The starting design is a nanobody modelled against a helical face of an addiction module protein from Pseudidiomarina. All structures and binding outcomes here are computational predictions, with no experiment behind them.

Target sequence: MNLDAILRDPSAAYEKPDDILNDSNLSYDEKLEVLEQWEYDALELQVATDENMPGAKEVPLDDILAAKKKLKTKKPLK

Starting design: QVKLEESGGGSVQAGGSLRLSCAASGHIYSIYIMGWFRQVPGKEREGVARILTRYGTTWYADSVRDRFTISQDNAKNTVYLQMNSLKLEDTAIYYCTLIYTPSEDYYGLEEVWGQGTQVTVSS

A model of the two together, with the target as the first chain:
């Protein structure tokens, strides 16, 4: 699956955000780009689904943020 | 800890305008969503306008689309709601909301609500 297809819907390409970290076909920058697209999609969905709420929701955003933090500890030097 | 300073409410005649503002301060590492919900007594709260602060993307309830505009000043952690062409049904308590992380160490997302500001539209 090419990067453009993955970016169109990251949640269709991976079961969970951590799986992106293990995709040997993506560079560091490509992994970060996919995680950032997934973050945007999750935020947009949360806004659309929370319009009448008060109350806690479990959303995949926490998992995406955790994966981004893990990725950044592996940033290539130079 | 985290505070939302709300302002701009009040009374206005139908067809008029008001501008709400909400400034976030305190122990904030990163802000993700800010915006407003509103509540008419006896009804459930409803979303009004939200902004994905890192991206600038906006969302509006259908009932306010094209009349209300949300905008932001990221340097001040502040959002504004310009409310034009106000109607009687816009009368409500407007609550600023914030979704943020308190630390880089991935504490998780927190949600904070303001005290609310009354908007009253009269004929």
């Amino acid at each position: 699956m090419n990067l453009d297809a993955i970016l169109r819907d990251p949640s269709a390409a991976y079961e969970k955000p951590d799986d992106i970290l293990n995709d040997s076909n993506l560079s560091y920058d490509e992994k970060l780009e996919v995680l950032e697209q997934w973050e945007y999609d999750a935020l947009e969905l949360q806004v659309a689904t929370d319009e009448n709420m008060p109350g806690a929701k479990e959303v995949p955003l926490d998992d995406i943020l955790a994966a981004k933090k893990k990725l950044k500890t592996k940033k290539p030097l130079k | 800890q985290v505070k939302l300073e709300e302002s701009g409410g009040g009374s206005v005649q139908a067809g008029g305008s008001l501008r709400l503002s909400c400034a976030a301060s305190g122990h904030i590492y990163s802000i993700y969503i800010m915006g407003w919900f509103r509540q008419v007594p006896g009804k459930e709260r409803e979303g009004v306008a939200r902004i994905l602060t890192r991206y600038g993307t906006t969302w509006y309830a259908d009932s306010v689309r094209d009349r209300f505009t949300i905008s932001q000043d990221n340097a001040k952690n502040t959002v504004y709601l310009q409310m034009n062409s106000l109607k009687l049904e816009d009368t409500a308590i407007y609550y600023c909301t914030l979704i943020y992380t308190p630390s880089e160490d991935y504490y998780g997302l927190e949600e904070v609500w303001g005290q609310g500001t009354q908007v009253t539209v009269s004929s």

Numbering runs sequentially along each chain, not by an antibody scheme. The binder's CDR1 residues Tyr32 and Ile33 cover the target's Leu43, reaching Leu65 and Val47 respectively. CDR2 lies along the target's Tyr40, Leu43, Glu44 and Val47, with its Arg54 paired to Glu39. CDR3 meets the target's Leu61, Leu65 and Lys69. Each design is made from, and compared with, the best so far, called the working design. Replaced residues are always the binder's, and the residues they touch are the target's.

The first design has tyrosine in place of Arg50, which rests against the target's Val47. The predicted binding outcome, relative to the starting design, is a large loss. No reliable pose emerges. The target's Asp50 is nearby, so a flexible, positive side chain may suit this spot better than a rigid neutral ring.

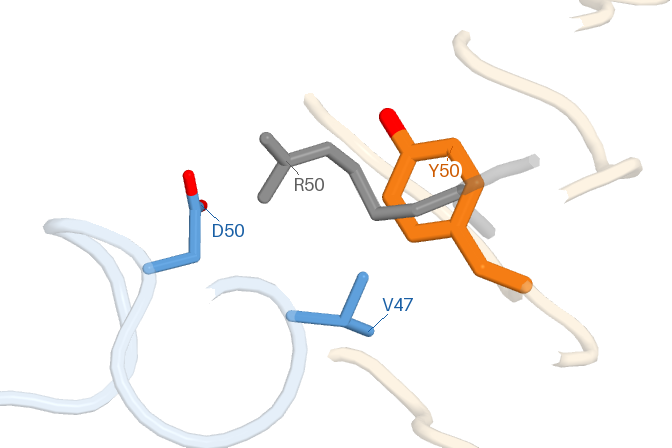
Tyrosine in place of Arg50 near the target's Val47 and Asp50, with the old side chain gray, the new one orange and target residues blue. Each close-up shows one of several predicted models, with close polar atoms joined by dashes; a bond that most other predictions lack is treated as absent in the text.

Next comes alanine in place of Tyr32, whose ring lies against the target's Leu43 and Leu65. If this replacement were made, binding would be expected to weaken. The complex has no dependable pose. A methyl group probably cannot cover both leucines as the ring does.

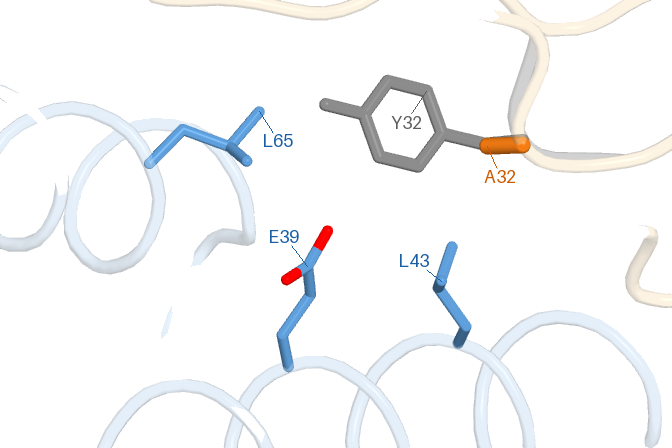
Alanine in place of Tyr32, with the target's Glu39, Leu43 and Leu65.

Consider lysine in place of Arg54, aspartate in place of Glu104 and lysine in place of Leu109. Arg54 forms a salt bridge with Glu39 and sits near the like-charged Lys68, Glu104 has a backbone hydrogen bond with Lys69, and Leu109 contacts Leu61 and Leu65. The combination is predicted to worsen binding greatly, and its placement is uncertain. A charge beside two leucines may be costly, but no replacement is isolated.

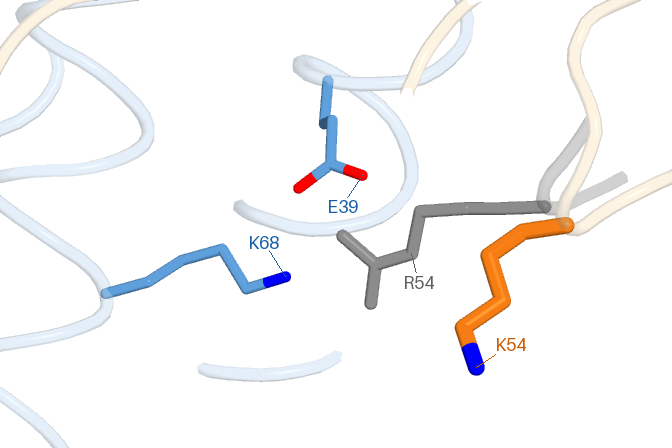
Lysine in place of Arg54, overlaid on the earlier pose, with the target's Glu39 and Lys68.

Another design puts tryptophan in place of Tyr55, leucine in place of Ile99 and serine in place of Gly108. Tyr55 leans on Tyr40, while Ile99 grazes Gln46 and Gly108 grazes Asp62. In the computational screen, binding is predicted to stay about the same. Trp55 reaches both Tyr40 and Leu43, Leu99 brushes Leu43 and Gln46, and Ser108 finds no lasting partner. The binder's Arg50 gains a hydrogen bond to the Val47 backbone, but its Asp105 loses a salt bridge to Lys69. These shifts may cancel, and the starting design is kept.

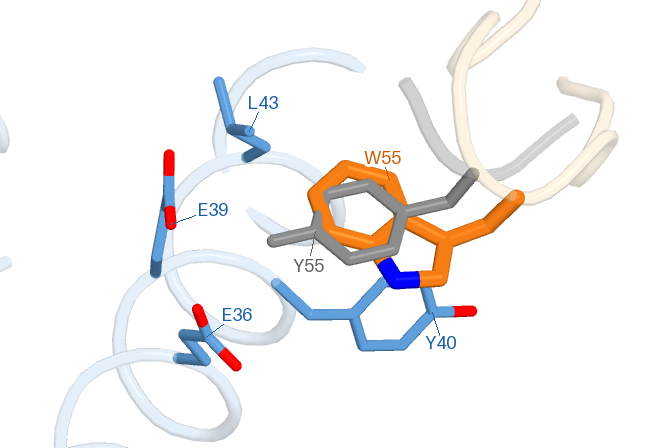
Tryptophan in place of Tyr55, with the target's Glu36, Glu39, Tyr40 and Leu43.

Now glutamate goes in place of Arg54, valine in place of Tyr106 and tyrosine in place of Glu111. Arg54 pairs with Glu39, Tyr106 skims Lys69, and Glu111 has no regular contact. Against the working design, the predicted outcome is a heavy loss, with no trustworthy pose. Turning the partner of Glu39 negative is a plausible cause, though the other replacements may contribute.

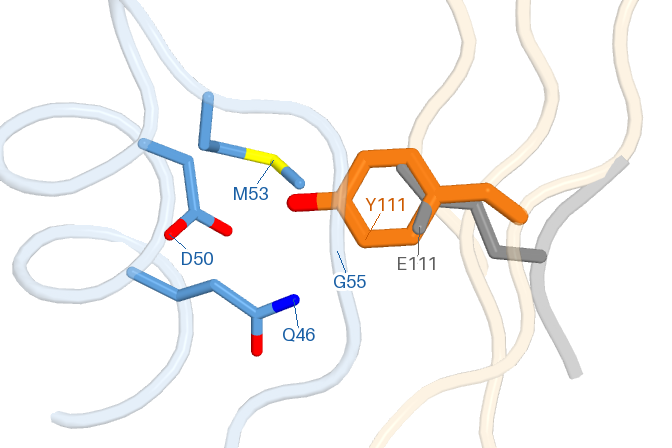
Tyrosine in place of Glu111, overlaid on the earlier pose, with the target's Gln46, Asp50, Met53 and Gly55.

The next design has methionine in place of Trp59, lysine in place of Gly108 and threonine in place of Leu109. The old residues respectively rest on Val47, graze Asp62, and cover Leu61 and Leu65. With these replacements, modelled binding would probably improve, and this becomes the working design. Met59 touches Glu44 and Val47, and Lys108 lies against Asp62. Thr109 keeps Leu61 and hydrogen-bonds to Asp62 through both backbone and side chain. Elsewhere in the binder, Tyr107 settles on Leu65, Leu52 leaves Val47, and Arg50 gains a salt bridge to Asp50 and a hydrogen bond to the Val47 backbone. Better pairing with the target's acids may explain the gain, which belongs to the set as a whole.

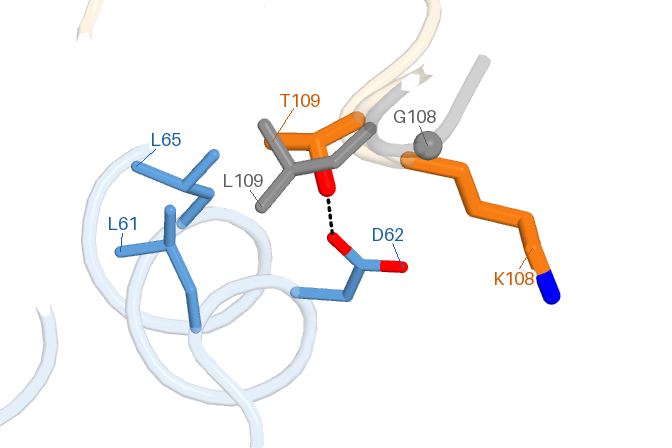
Threonine in place of Leu109 and lysine in place of Gly108, with the target's Leu61, Asp62 and Leu65.

Take asparagine in place of Tyr55, lysine in place of Asp105 and aspartate in place of Thr109. Here Tyr55 contacts Tyr40 and Leu43 and hydrogen-bonds to Glu39 and the Glu36 backbone. Asp105 pairs with Lys69, and Thr109 holds Leu61 and Asp62. The computed effect is far weaker binding, without a settled pose. Two attractions probably turn into repulsions, with lysine facing Lys69 and aspartate facing Asp62.

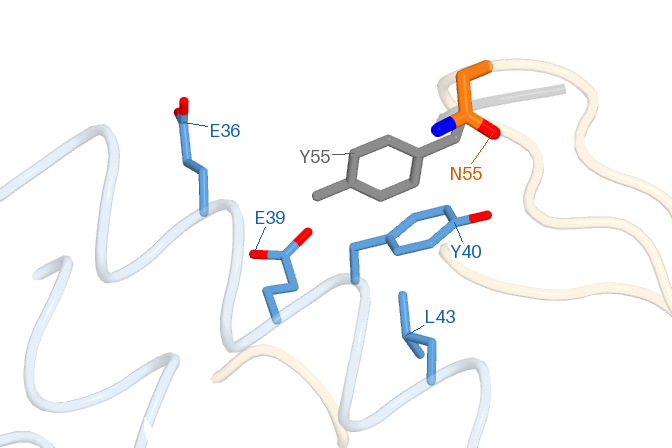
Asparagine in place of Tyr55, overlaid on the earlier pose, with the target's Glu36, Glu39, Tyr40 and Leu43.

Leucine in place of Ile99, which only grazes the target's Gln46, is now tried alone. The screen predicts stronger binding, and the replacement joins the working design. Leu99 lightly touches Leu43 and Leu61. Branching farther from the backbone may fit those leucines better, although such faint contacts explain little, and the earlier combination containing Leu99 showed no net gain.

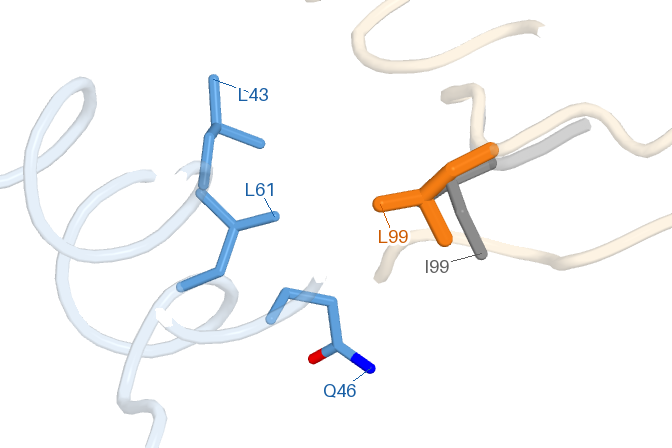
Leucine in place of Ile99, with the target's Leu43, Gln46 and Leu61.

Valine in place of Ile33 comes with serine in place of Arg50 and arginine in place of Tyr107. Ile33 covers Leu43, Gln46 and Val47, Arg50 holds Val47 and pairs with Asp50 and Glu51, and Tyr107 lies on Leu65 and Ala66. The predicted outcome against the working design is a large loss, and no convincing pose is found. Serine cannot make the arginine's salt bridges, which may matter, but the three effects cannot be separated.

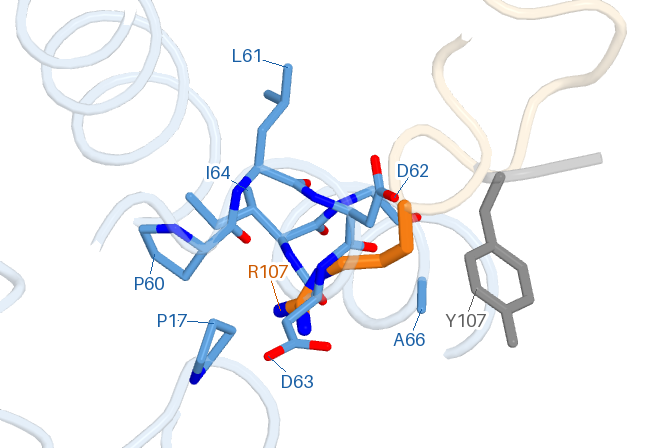
Arginine in place of Tyr107, overlaid on the earlier pose, with target residues including Asp62, Leu65 and Ala66.

The following design has valine in place of Tyr55, which now rests on the target's Tyr40. Were this change made, binding would be expected to suffer. Val55 still touches Tyr40, so the partner is unchanged. A small branched side chain presumably offers it less surface than a ring does.

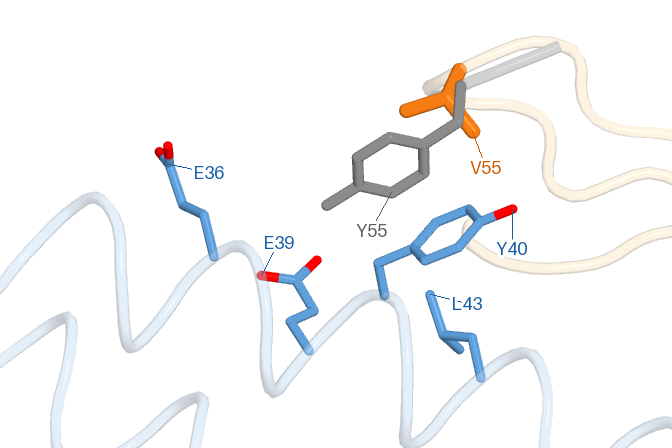
Valine in place of Tyr55, with the target's Glu36, Glu39, Tyr40 and Leu43.

Consider instead aspartate in place of Tyr55, the same ring lying against Tyr40. This is predicted to worsen binding sharply. Asp55 touches Tyr40 and even hydrogen-bonds to it, and the binder's Arg54 is no longer close to Lys68. Those apparent benefits are probably outweighed by losing the ring and bringing a negative charge near the target's Glu36 and Glu39.

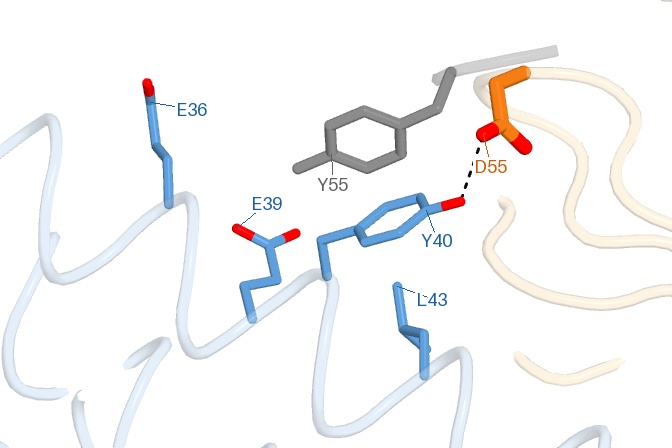
Aspartate in place of Tyr55, with the target's Glu36, Glu39, Tyr40 and Leu43.

Asparagine goes in place of Leu52, which nestles against Tyr40, Leu43 and Glu44. In the screen, this is predicted to weaken binding. Asn52 only skims Leu43, and the binder loses the hydrogen bonds from Arg50 to the Val47 backbone and from Thr57 to Tyr40. A nonpolar side chain here seems to seat the surrounding CDR2 residues as well as itself.

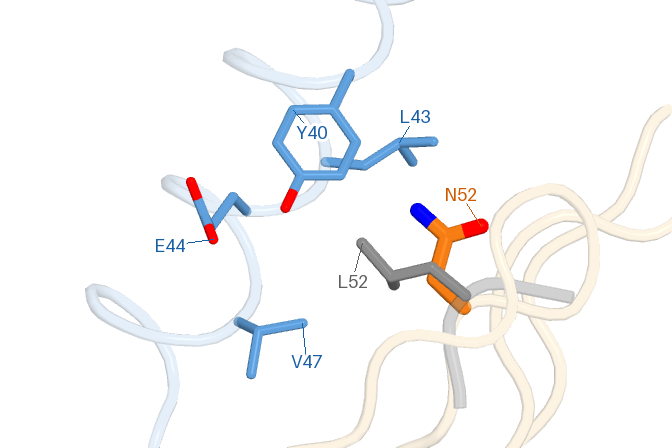
Asparagine in place of Leu52, with the target's Tyr40, Leu43, Glu44 and Val47.

Another design combines proline in place of Tyr55, serine in place of Asp105 and serine in place of Tyr107. The old residues engage Tyr40, Lys69, and Leu65 with Ala66, respectively. Compared with the working design, the predicted result is a steep loss. Pro55 still meets Tyr40, Ser105 has a backbone hydrogen bond with Lys69 instead of a salt bridge, and Ser107 retains only Ala66. The binder's Ile33 also loses Val47, and Thr57 loses its hydrogen bond to Tyr40. The interface appears to thin at several points together.

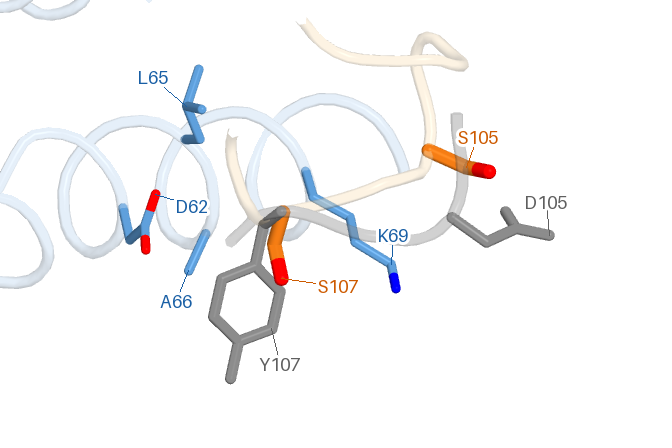
Serines in place of Tyr107 and Asp105, with the target's Asp62, Leu65, Ala66 and Lys69.

Next are asparagine in place of Arg54, phenylalanine in place of Tyr55 and asparagine in place of Thr109. Arg54 pairs with Glu39, Tyr55 rests on Tyr40, and Thr109 holds Leu61 and Asp62. With all three, modelled binding would be badly compromised. The pose is unresolved. Phenylalanine preserves the ring, so the missing positive charge or the altered fit at Asp62 may matter more, though that remains untested.

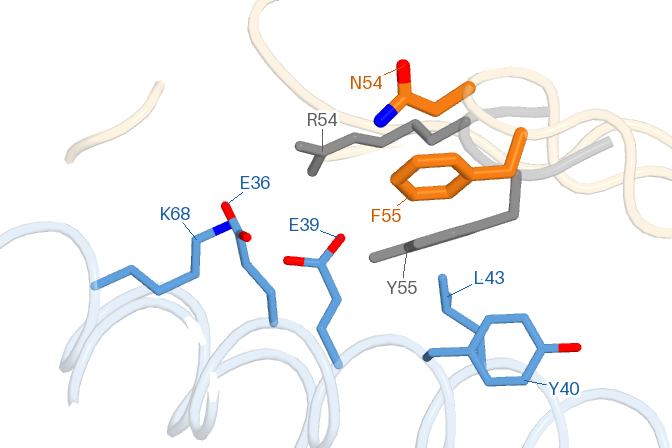
Phenylalanine in place of Tyr55 and asparagine in place of Arg54, overlaid on the earlier pose, with the target's Glu36, Glu39, Tyr40, Leu43 and Lys68.

Take lysine in place of Tyr32, with phenylalanine in place of both Tyr55 and Tyr107. Tyr32 spans Glu39, Leu43 and Leu65, Tyr55 meets Tyr40, and Tyr107 covers Leu65 and Ala66. The set is predicted to bind far worse, and no firm pose results. Each phenylalanine removes just a hydroxyl, which makes lysine on the leucine patch the likeliest cause, though not a proven one.

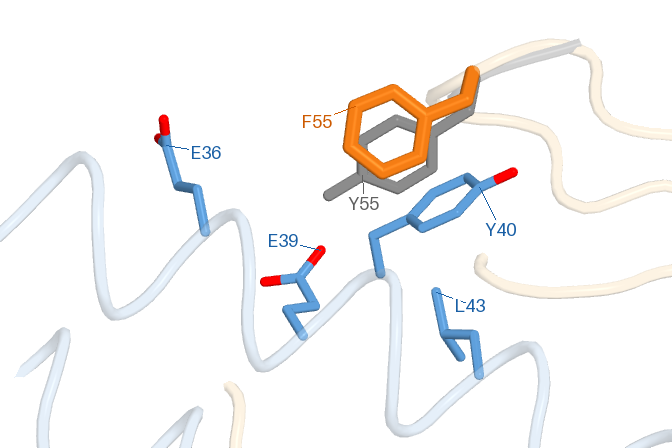
Phenylalanine in place of Tyr55, overlaid on the earlier pose, with the target's Glu36, Glu39, Tyr40 and Leu43.

The same positions now take serine in place of Tyr32, serine in place of Tyr55 and histidine in place of Tyr107, changing the rings that cover Leu43, Leu65 and Tyr40. The screen predicts much weaker binding. The binder adopts a different pose, with Ser32 hydrogen-bonded to Asp19, His107 touching and hydrogen-bonded to Asp63, and Ser55 lacking a stable contact. Too little nonpolar surface may remain to hold the original site.

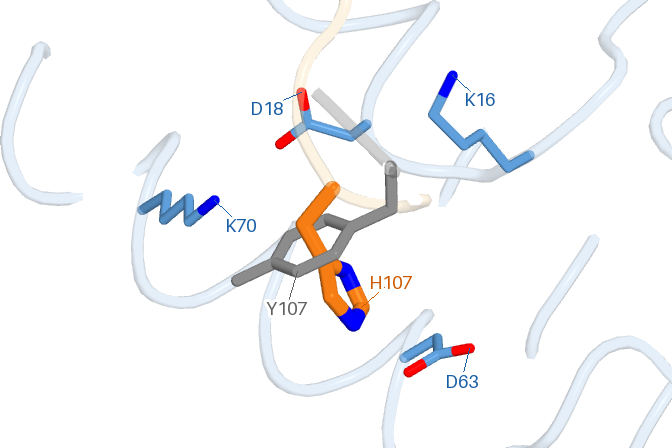
Histidine in place of Tyr107, with the earlier binder overlaid on the new pose and the target's Lys16, Asp18, Asp63 and Lys70.

A further design has isoleucine in place of Leu52, tryptophan in place of Tyr55 and serine in place of Tyr106. Leu52 contacts Tyr40, Leu43 and Glu44, Tyr55 contacts Tyr40, and Tyr106 has no consistent partner. The predicted binding outcome is a gain, making this the working design. Ile52 covers Leu43, Glu44 and Val47, Trp55 spans Glu39 and Tyr40, and Ser106 stays free. The binder's Arg54 switches its salt bridge from Glu39 to Glu36, and Lys108 leaves Asp62. Fuller packing along the helix may be responsible, but Trp55 also appeared in a neutral combination and cannot be credited alone.

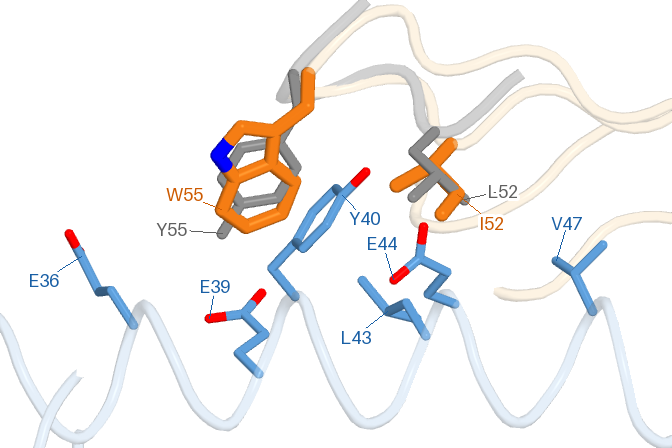
Isoleucine in place of Leu52 and tryptophan in place of Tyr55, with the target's Glu36, Glu39, Tyr40, Leu43, Glu44 and Val47.

Glycine goes in place of Tyr107, which lies over the target's Leu65 and Ala66. If this replacement were made, predicted binding would be about the same, so it is not carried forward. Gly107 merely brushes Asp62. The contacts do not explain this tolerance, but it suggests that the earlier losses involving this position owe much to their other replacements.

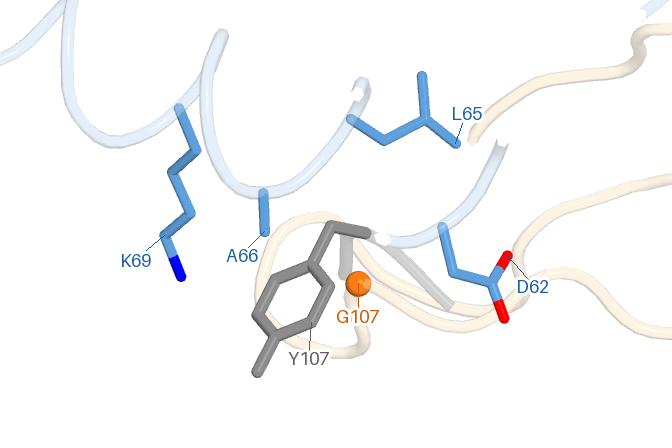
Glycine in place of Tyr107, with the target's Asp62, Leu65, Ala66 and Lys69.

The best design overall carries Ile52, Trp55, Met59, Leu99, Ser106, Lys108 and Thr109. It is predicted to bind far better than the starting design, with a confidently modelled interface.

Final design: QVKLEESGGGSVQAGGSLRLSCAASGHIYSIYIMGWFRQVPGKEREGVARIITRWGTTMYADSVRDRFTISQDNAKNTVYLQMNSLKLEDTAIYYCTLLYTPSEDSYKTEEVWGQGTQVTVSS

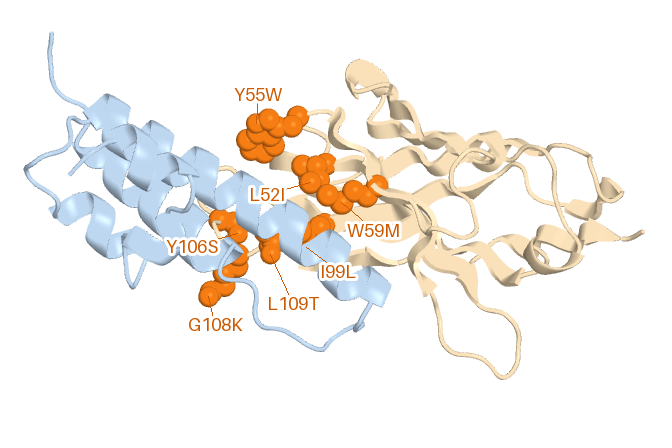
The whole final complex, with the target pale blue, the binder pale orange and side chains that differ from the start as orange spheres.

The predictions favor a binder that covers this target's nonpolar patch and pairs with the charges around it. The target's Leu43, Val47 and Leu65 suit a ring at binder position 32 and aliphatic side chains at 33 and 52, with leucine at 99 nearby. Its Tyr40 is best served by tyrosine or tryptophan at 55, supported by a hydrogen bond from Thr57. Around that core, the models favor Arg50 facing Asp50, Arg54 facing Glu36 or Glu39, Asp105 facing Lys69, and Thr109 touching Leu61 while hydrogen-bonding to Asp62. Evidence for positions 33, 54, 105 and 109 comes only from contacts and combined replacements. The ring at 107 appears dispensable despite its contacts.

The predictions argue against small side chains at 32 and 55, a polar one at 52, removing the arginine at 50, and placing like charges opposite the target's acids or Lys69. A new hydrogen bond is unlikely to repay the loss of good packing.